Client: What surface does the binder cover on this target, a (2Fe-2S)-binding protein from Mycobacteriaceae?

Consultant: Mostly loops, one rich in cysteine, with hydrophobic side chains, exposed backbone and acidic residues nearby. All structures and changes in binding here are computed, not measured.

Client: The target is: MTAEPTAGSAADGKVTIVFDREQLSVPRRQGETLLESARRAGMTPPFSCEAGNCGTCMAKLLEGTATMRVNDALDDDEVADGYVLTCQAVPDCDSVTVSYDED

The starting binder, a 66-residue minibinder, is: SSFNYNIAAYYSRVYLRLRRNGLSAEAAKAFLYYEFRREGVSDAYTRHFLKVYSRQGEKERRREAQ

Structure prediction before any mutation:
């Protein structure tokens, strides 16, 4: 029988947000969107509809992956380039970095 | 405070109109930069909104050119 490691690792994962040349990080919370993480970090991130159809919350993933609940604003090329709607995107991994400054 | 999406939609349409009238993407963005600043939008938000709305406008131009 394979022994399991002791539960209770202290590492919770991390969301790093870049906006206006500032970088802030917060511990990742399961189910939290990147926009919600940015707000919890004390930022005022760009958004408008928060419904996935206006695109105002778009940002680029520099590290890690995330899944959008709804995407009615980004085309396939933009998603392939790493862009996400932060109001809809939930990280899939322990460490994710998203930047509003990319173009 | 949150930016009103109606203002965002308005400036997307203005970008597209400027491009249809022959302004380069650079010139259209420069014009809108000053319009956003006159409305009190900070430099950081202005640069971000121009990125988003010029992308949306260019997609619409491609659709019209088909």
């Amino acid at each position: 029988m394979t022994a399991e490691p002791t539960a209770g690792s202290a590492a919770d994962g991390k969301v790093t947000i870049v906006f206006d040349r500032e970088q802030l990080s917060v511990p990742r919370r399961q189910g939290e969107t990147l926009l919600e993480s940015a707000r919890r970090a004390g930022m005022t991130p760009p958004f408008s509809c928060e419904a996935g159809n206006c695109g105002t919350c778009m940002a680029k993933l520099l590290e890690g992956t995330a899944t959008m609940r709804v995407n009615d604003a980004l085309d396939d090329d933009e998603v392939a380039d790493g862009y996400v709607l932060t109001c809809q995107a939930v990280p899939d991994c322990d460490s994710v970095t998203v930047s509003y400054d990319e173009d | 405070s949150s930016f009103n999406y109606n203002i965002a939609a308005y400036y997307s349409r203005v970008y597209l109109r400027l491009r249809r009238n022959g302004l380069s993407a650079e010139a259209a963005k420069a014009f809108l930069y000053y319009e956003f600043r006159r409305e009190g939008v900070s430099d950081a938000y202005t640069r971000h909104f121009l990125k988003v709305y010029s992308r949306q406008g260019e997609k619409e131009r491609r659709r019209e050119a088909q």

The first design makes Y45G, R47F and Y53G in the binder's third helix. Y45 packs on target F19, T44 and P46, R47 pairs with D20, and Y53 grazes T56. Rate it: helps, hurts, or neutral?

Consultant: It hurts badly in the prediction, with no reliable pose. Lost packing, a lost salt bridge and helix-loosening glycines could all contribute.

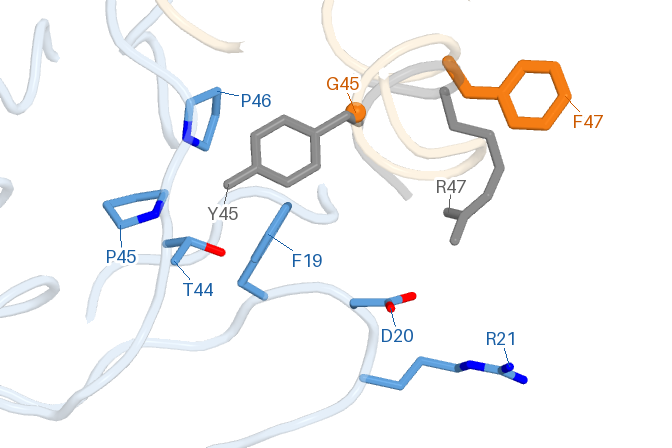
Y45G and R47F near target F19, D20, T44 and P46, with old side chains gray, new ones orange and target residues blue. Here and below, any dashes link polar atoms that lie close in one sampled model; the description keeps to bonds found in a majority of the models.

Client: Binder R55 lies against target M58 and forms a salt bridge with E78. Does R55F weaken the interaction?

Consultant: Yes, the predicted interaction weakens, and the binder's placement becomes uncertain. Phenylalanine could cover methionine, but cannot pair with glutamate.

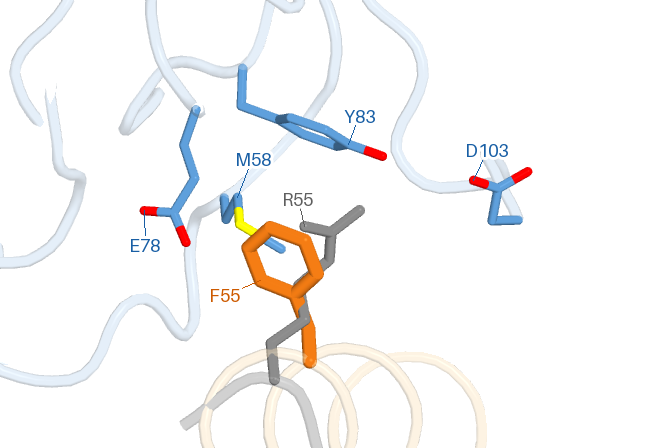
R55F near target M58 and E78.

Client: Next are R47K, K51E, V52E and R62E. R47 pairs with target D20, K51 hydrogen-bonds to the backbone of Y100 and E102, V52 touches M58, and R62 has no lasting contact. Does binding improve over the parent sequence?

Consultant: No, predicted binding declines sharply, and no clear pose emerges. The added glutamates probably suit this acidic surface poorly.

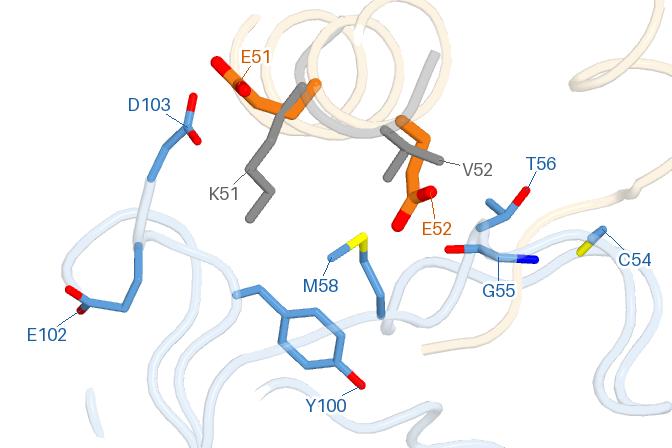
K51E and V52E near target M58, Y100 and E102.

Client: Binder N4, in the opening loop, only brushes target S48. Does N4V hurt binding?

Consultant: No, predicted binding is essentially unchanged, so the parent sequence stays. Valine rests on S48 and bonds to it through its own backbone, which needs no particular side chain.

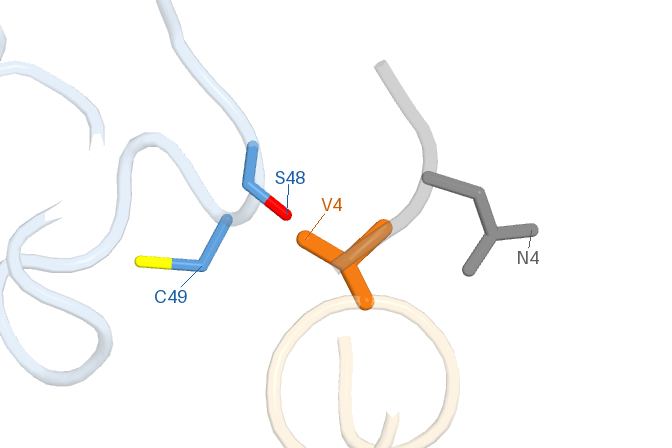
N4V near target S48 and C49.

Client: Binder Y45 packs on target F19, T44 and P46 and hydrogen-bonds to the T44 backbone. Sort Y45H: stronger binder, weaker binder, or no change?

Consultant: A much stronger binder in the prediction, and the new parent sequence. Histidine keeps those contacts, and binder F49 now reaches target P46. The smaller ring may let the helix settle better while still donating a hydrogen bond.

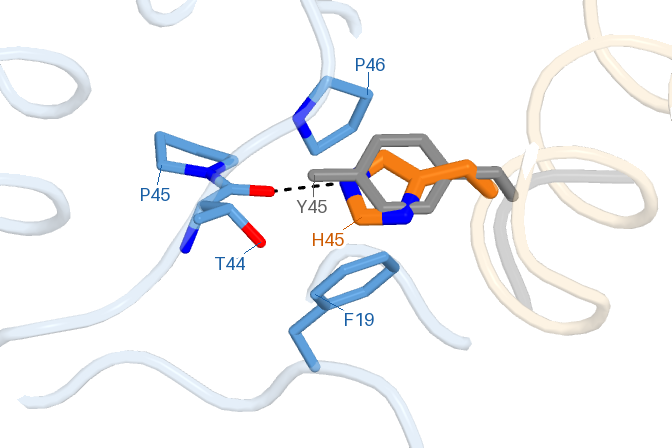
Y45H near target F19, T44 and P46.

Client: Now Y5H, K51R and Y53A. Y5, in the first helix, touches target F47 and S48; K51 bonds to the Y100 and E102 backbone; Y53 packs on and hydrogen-bonds to T56. Helpful, harmful, or neutral?

Consultant: Very harmful, by the prediction. H5 keeps the backbone bond to S48 but leaves F47, R51 trades the E102 bond for contact with D103, and A53 loses T56. Any of these losses might matter.

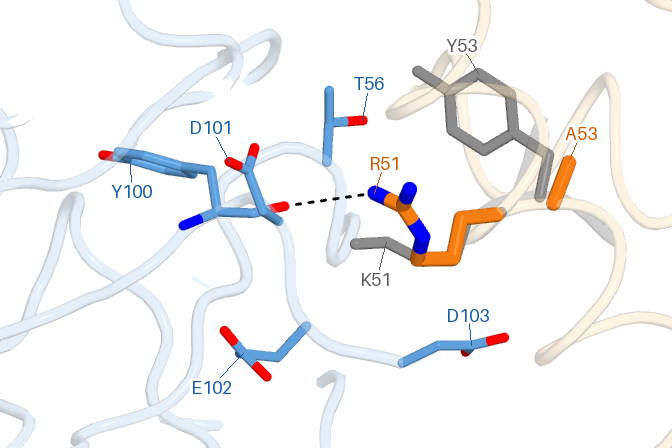
K51R and Y53A near target T56, Y100, E102 and D103.

Client: Binder S2, I7 and T46 have no lasting target contacts. Do S2N, I7E and T46S together weaken the interaction?

Consultant: No, the modelled interaction tightens, and all three enter the parent sequence. E7 grazes target S48 and the others still make no steady contact, so the interface doesn't explain the gain.

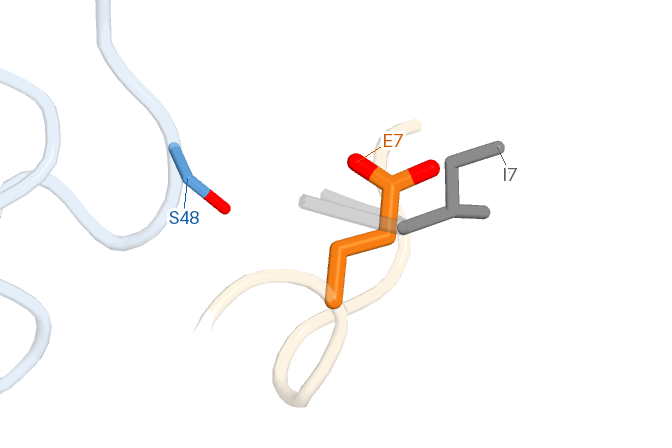
I7E near target S48.

Client: Binder H48 packs on target P46 and Y100 and hydrogen-bonds to the T56 backbone. Does H48D improve on the parent sequence?

Consultant: No, predicted binding falls steeply, without a dependable pose. Aspartate probably fails to replace the ring's packing, and it cannot donate a hydrogen bond.

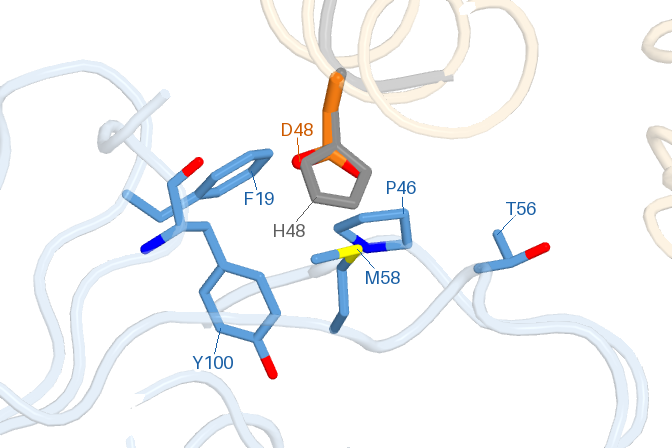
H48D near target P46, T56 and Y100.

Client: Take F3L, K51S and R55M. F3 has no steady contact, K51 bonds to the target backbone at Y100 and E102, and R55 meets M58 and E78. Do they hurt binding?

Consultant: Yes, predicted binding suffers greatly, and the pose is unresolved. Removing positive charges facing the target's acidic edge is a plausible cause.

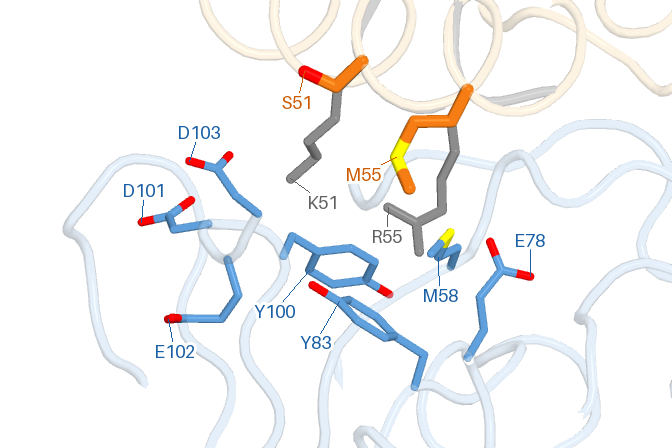
R55M and K51S near target M58, E78, Y100 and E102.

Client: Then A8K, H48E, K51M and R55E. A8 touches target C54, H48 sits against P46, T56 and Y100, K51 bonds to Y100 and E102, and R55 pairs with E78. Stronger, weaker, or no change?

Consultant: Far weaker as modelled, with no convincing pose. Glutamate at 55 would likely repel target E78, but too much changes to blame that alone.

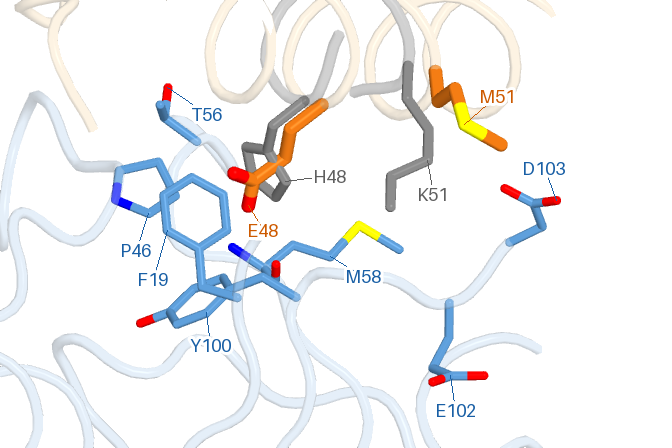
H48E and K51M near target P46, T56, Y100 and E102.

Client: How do you rate F3Y, A44Q, H45R and Y53F? F3 makes no steady contact, A44 lies against target F19 and D20, H45 against F19, T44 and P46, and Y53 bonds to T56.

Consultant: They are predicted to hurt severely, leaving the placement uncertain. Longer side chains at 44 and 45 may crowd target F19, and F53 lacks tyrosine's hydrogen-bonding hydroxyl.

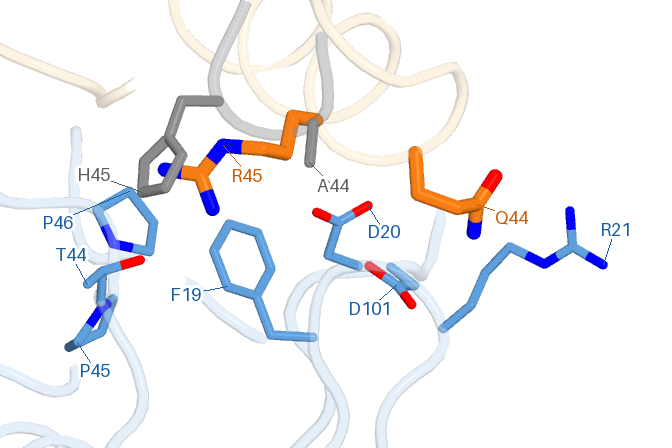
H45R and A44Q near target F19, D20, T44 and P46.

Client: Consider V14T, Y34R, F49H and Q56N. V14 and Y34 have no lasting target contact, F49 packs on target P46 and T56, and Q56 bonds to the C54 backbone. Is the interaction weakened?

Consultant: No, the predicted interaction tightens, and all four join the parent sequence. H49 keeps only P46, N56 keeps the C54 bond, and T14 and R34 stay out of contact. Binder N2 now packs on target P46 and bonds to the P45 and F47 backbone. That may outweigh the packing lost by binder A8, H45 and R55, though no single change can take the credit.

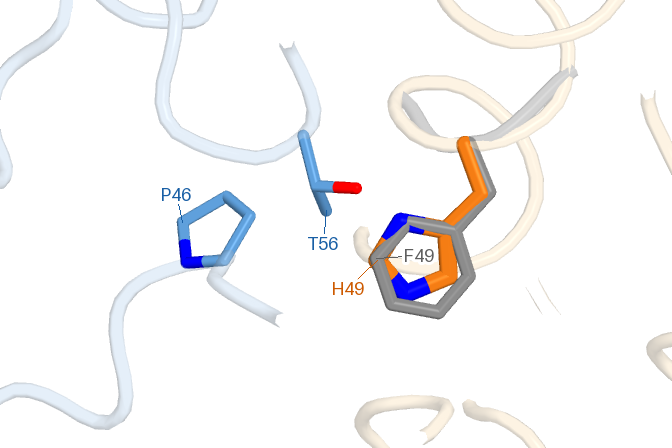
F49H near target P46 and T56.

Client: Binder F3 now bonds through its backbone to target S48. Does F3M improve binding?

Consultant: No, computed binding declines greatly. The backbone bond survives. Binder Y5 loses target C54 and H49 loses P46, while H45 gains P46 and H48 bonds to the Y100 backbone. The phenyl ring may help position the opening loop, but these shifts don't clearly explain so large a drop.

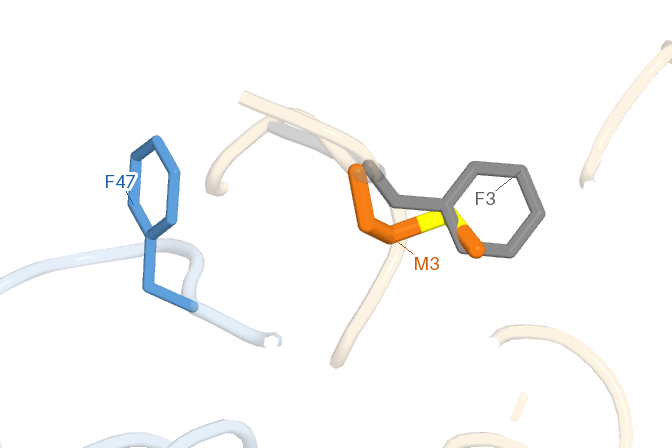
F3M near target F47.

Client: Next come H45T, Y53L and N56M. H45 packs on target F19 and bonds to T44, Y53 bonds to T56, and N56 to the C54 backbone. Do they hurt?

Consultant: Yes, they hurt predicted binding a great deal. T45 touches only P46, while L53 and M56 still touch T56 and C54 but without hydrogen bonds. New contacts from binder H48 and H49 apparently cannot compensate.

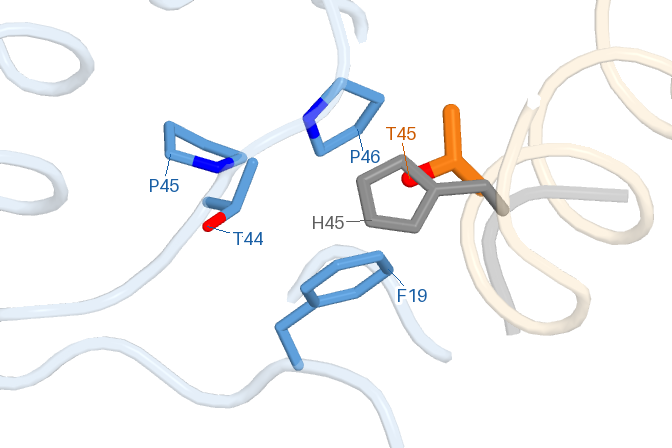
H45T near target F19, T44 and P46.

Client: Where would you sort H48S, R55Y and N56V? H48 meets target P46, T56 and Y100, R55 meets M58 and E78, and N56 bonds to C54.

Consultant: As a much weaker binder in the prediction, lacking a trustworthy pose. A packing ring, a positive charge and a hydrogen-bonding amide vanish together, so their effects can't be separated.

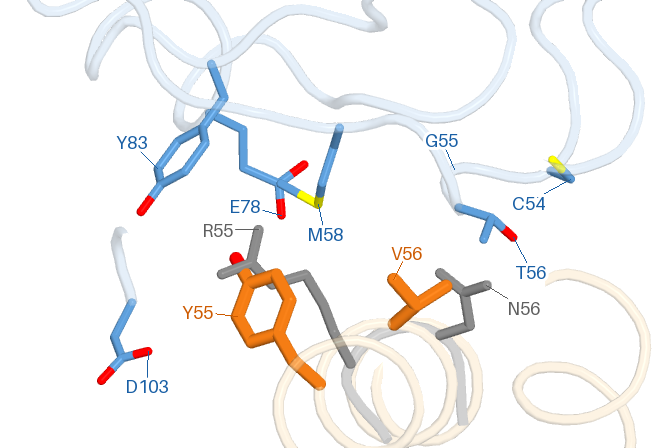
R55Y and N56V near target C54, M58 and E78.

Client: Binder K51 hydrogen-bonds to the backbone of target Y100 and E102. Does K51L help, hurt, or do neither?

Consultant: It hurts markedly in the prediction. Leucine merely rests on target D103, and contacts gained by binder H45 and H48 don't rescue it. This acidic tail seems to need lysine's charged, hydrogen-donating tip.

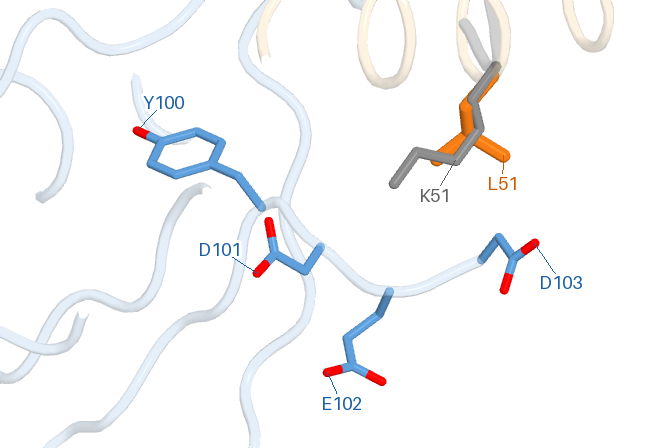
K51L near target Y100, E102 and D103.

Client: Which design is best overall?

Consultant: The one carrying S2N, I7E, V14T, Y34R, Y45H, T46S, F49H and Q56N. It is predicted to bind far better than the start, with a confidently modelled interface.

Its sequence is: SNFNYNEAAYYSRTYLRLRRNGLSAEAAKAFLYREFRREGVSDAHSRHHLKVYSRNGEKERRREAQ

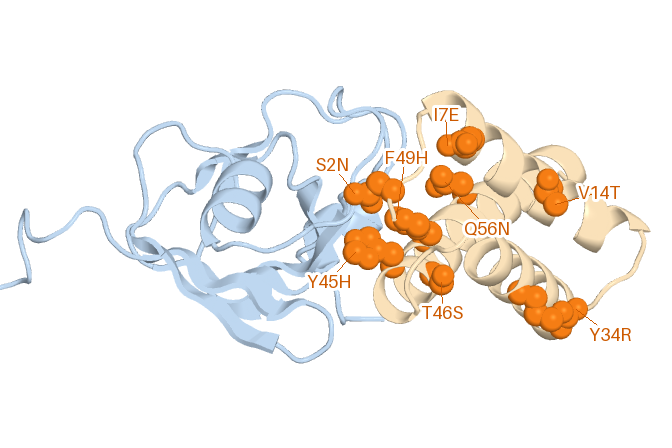
The whole final complex, with the target pale blue, the binder pale orange and side chains that differ from the start as orange spheres.

Client: What does this target want from a binder?

Consultant: The predictions favor a helix combining compact rings with positive charges. Single changes support histidine at binder position 45, against target F19 and T44; histidine at 48, against P46, T56 and Y100; lysine at 51, for the Y100 and E102 backbone; and arginine at 55, for M58 and E78. They also favor phenylalanine over methionine at 3, while position 4 tolerates valine.

Less firmly, they favor small or hydrophobic side chains at 44 and 52, beside target F19 and M58, and hydrogen-bonding ones at 2, 53 and 56, facing the cysteine-rich loop. Binder K59 adds salt bridges to target D75 and E78, though no design changes it.

They argue against placing acidic residues at 48, 51, 52 or 55, and against trading this helix's hydrogen bonds and salt bridges for hydrophobic contact alone.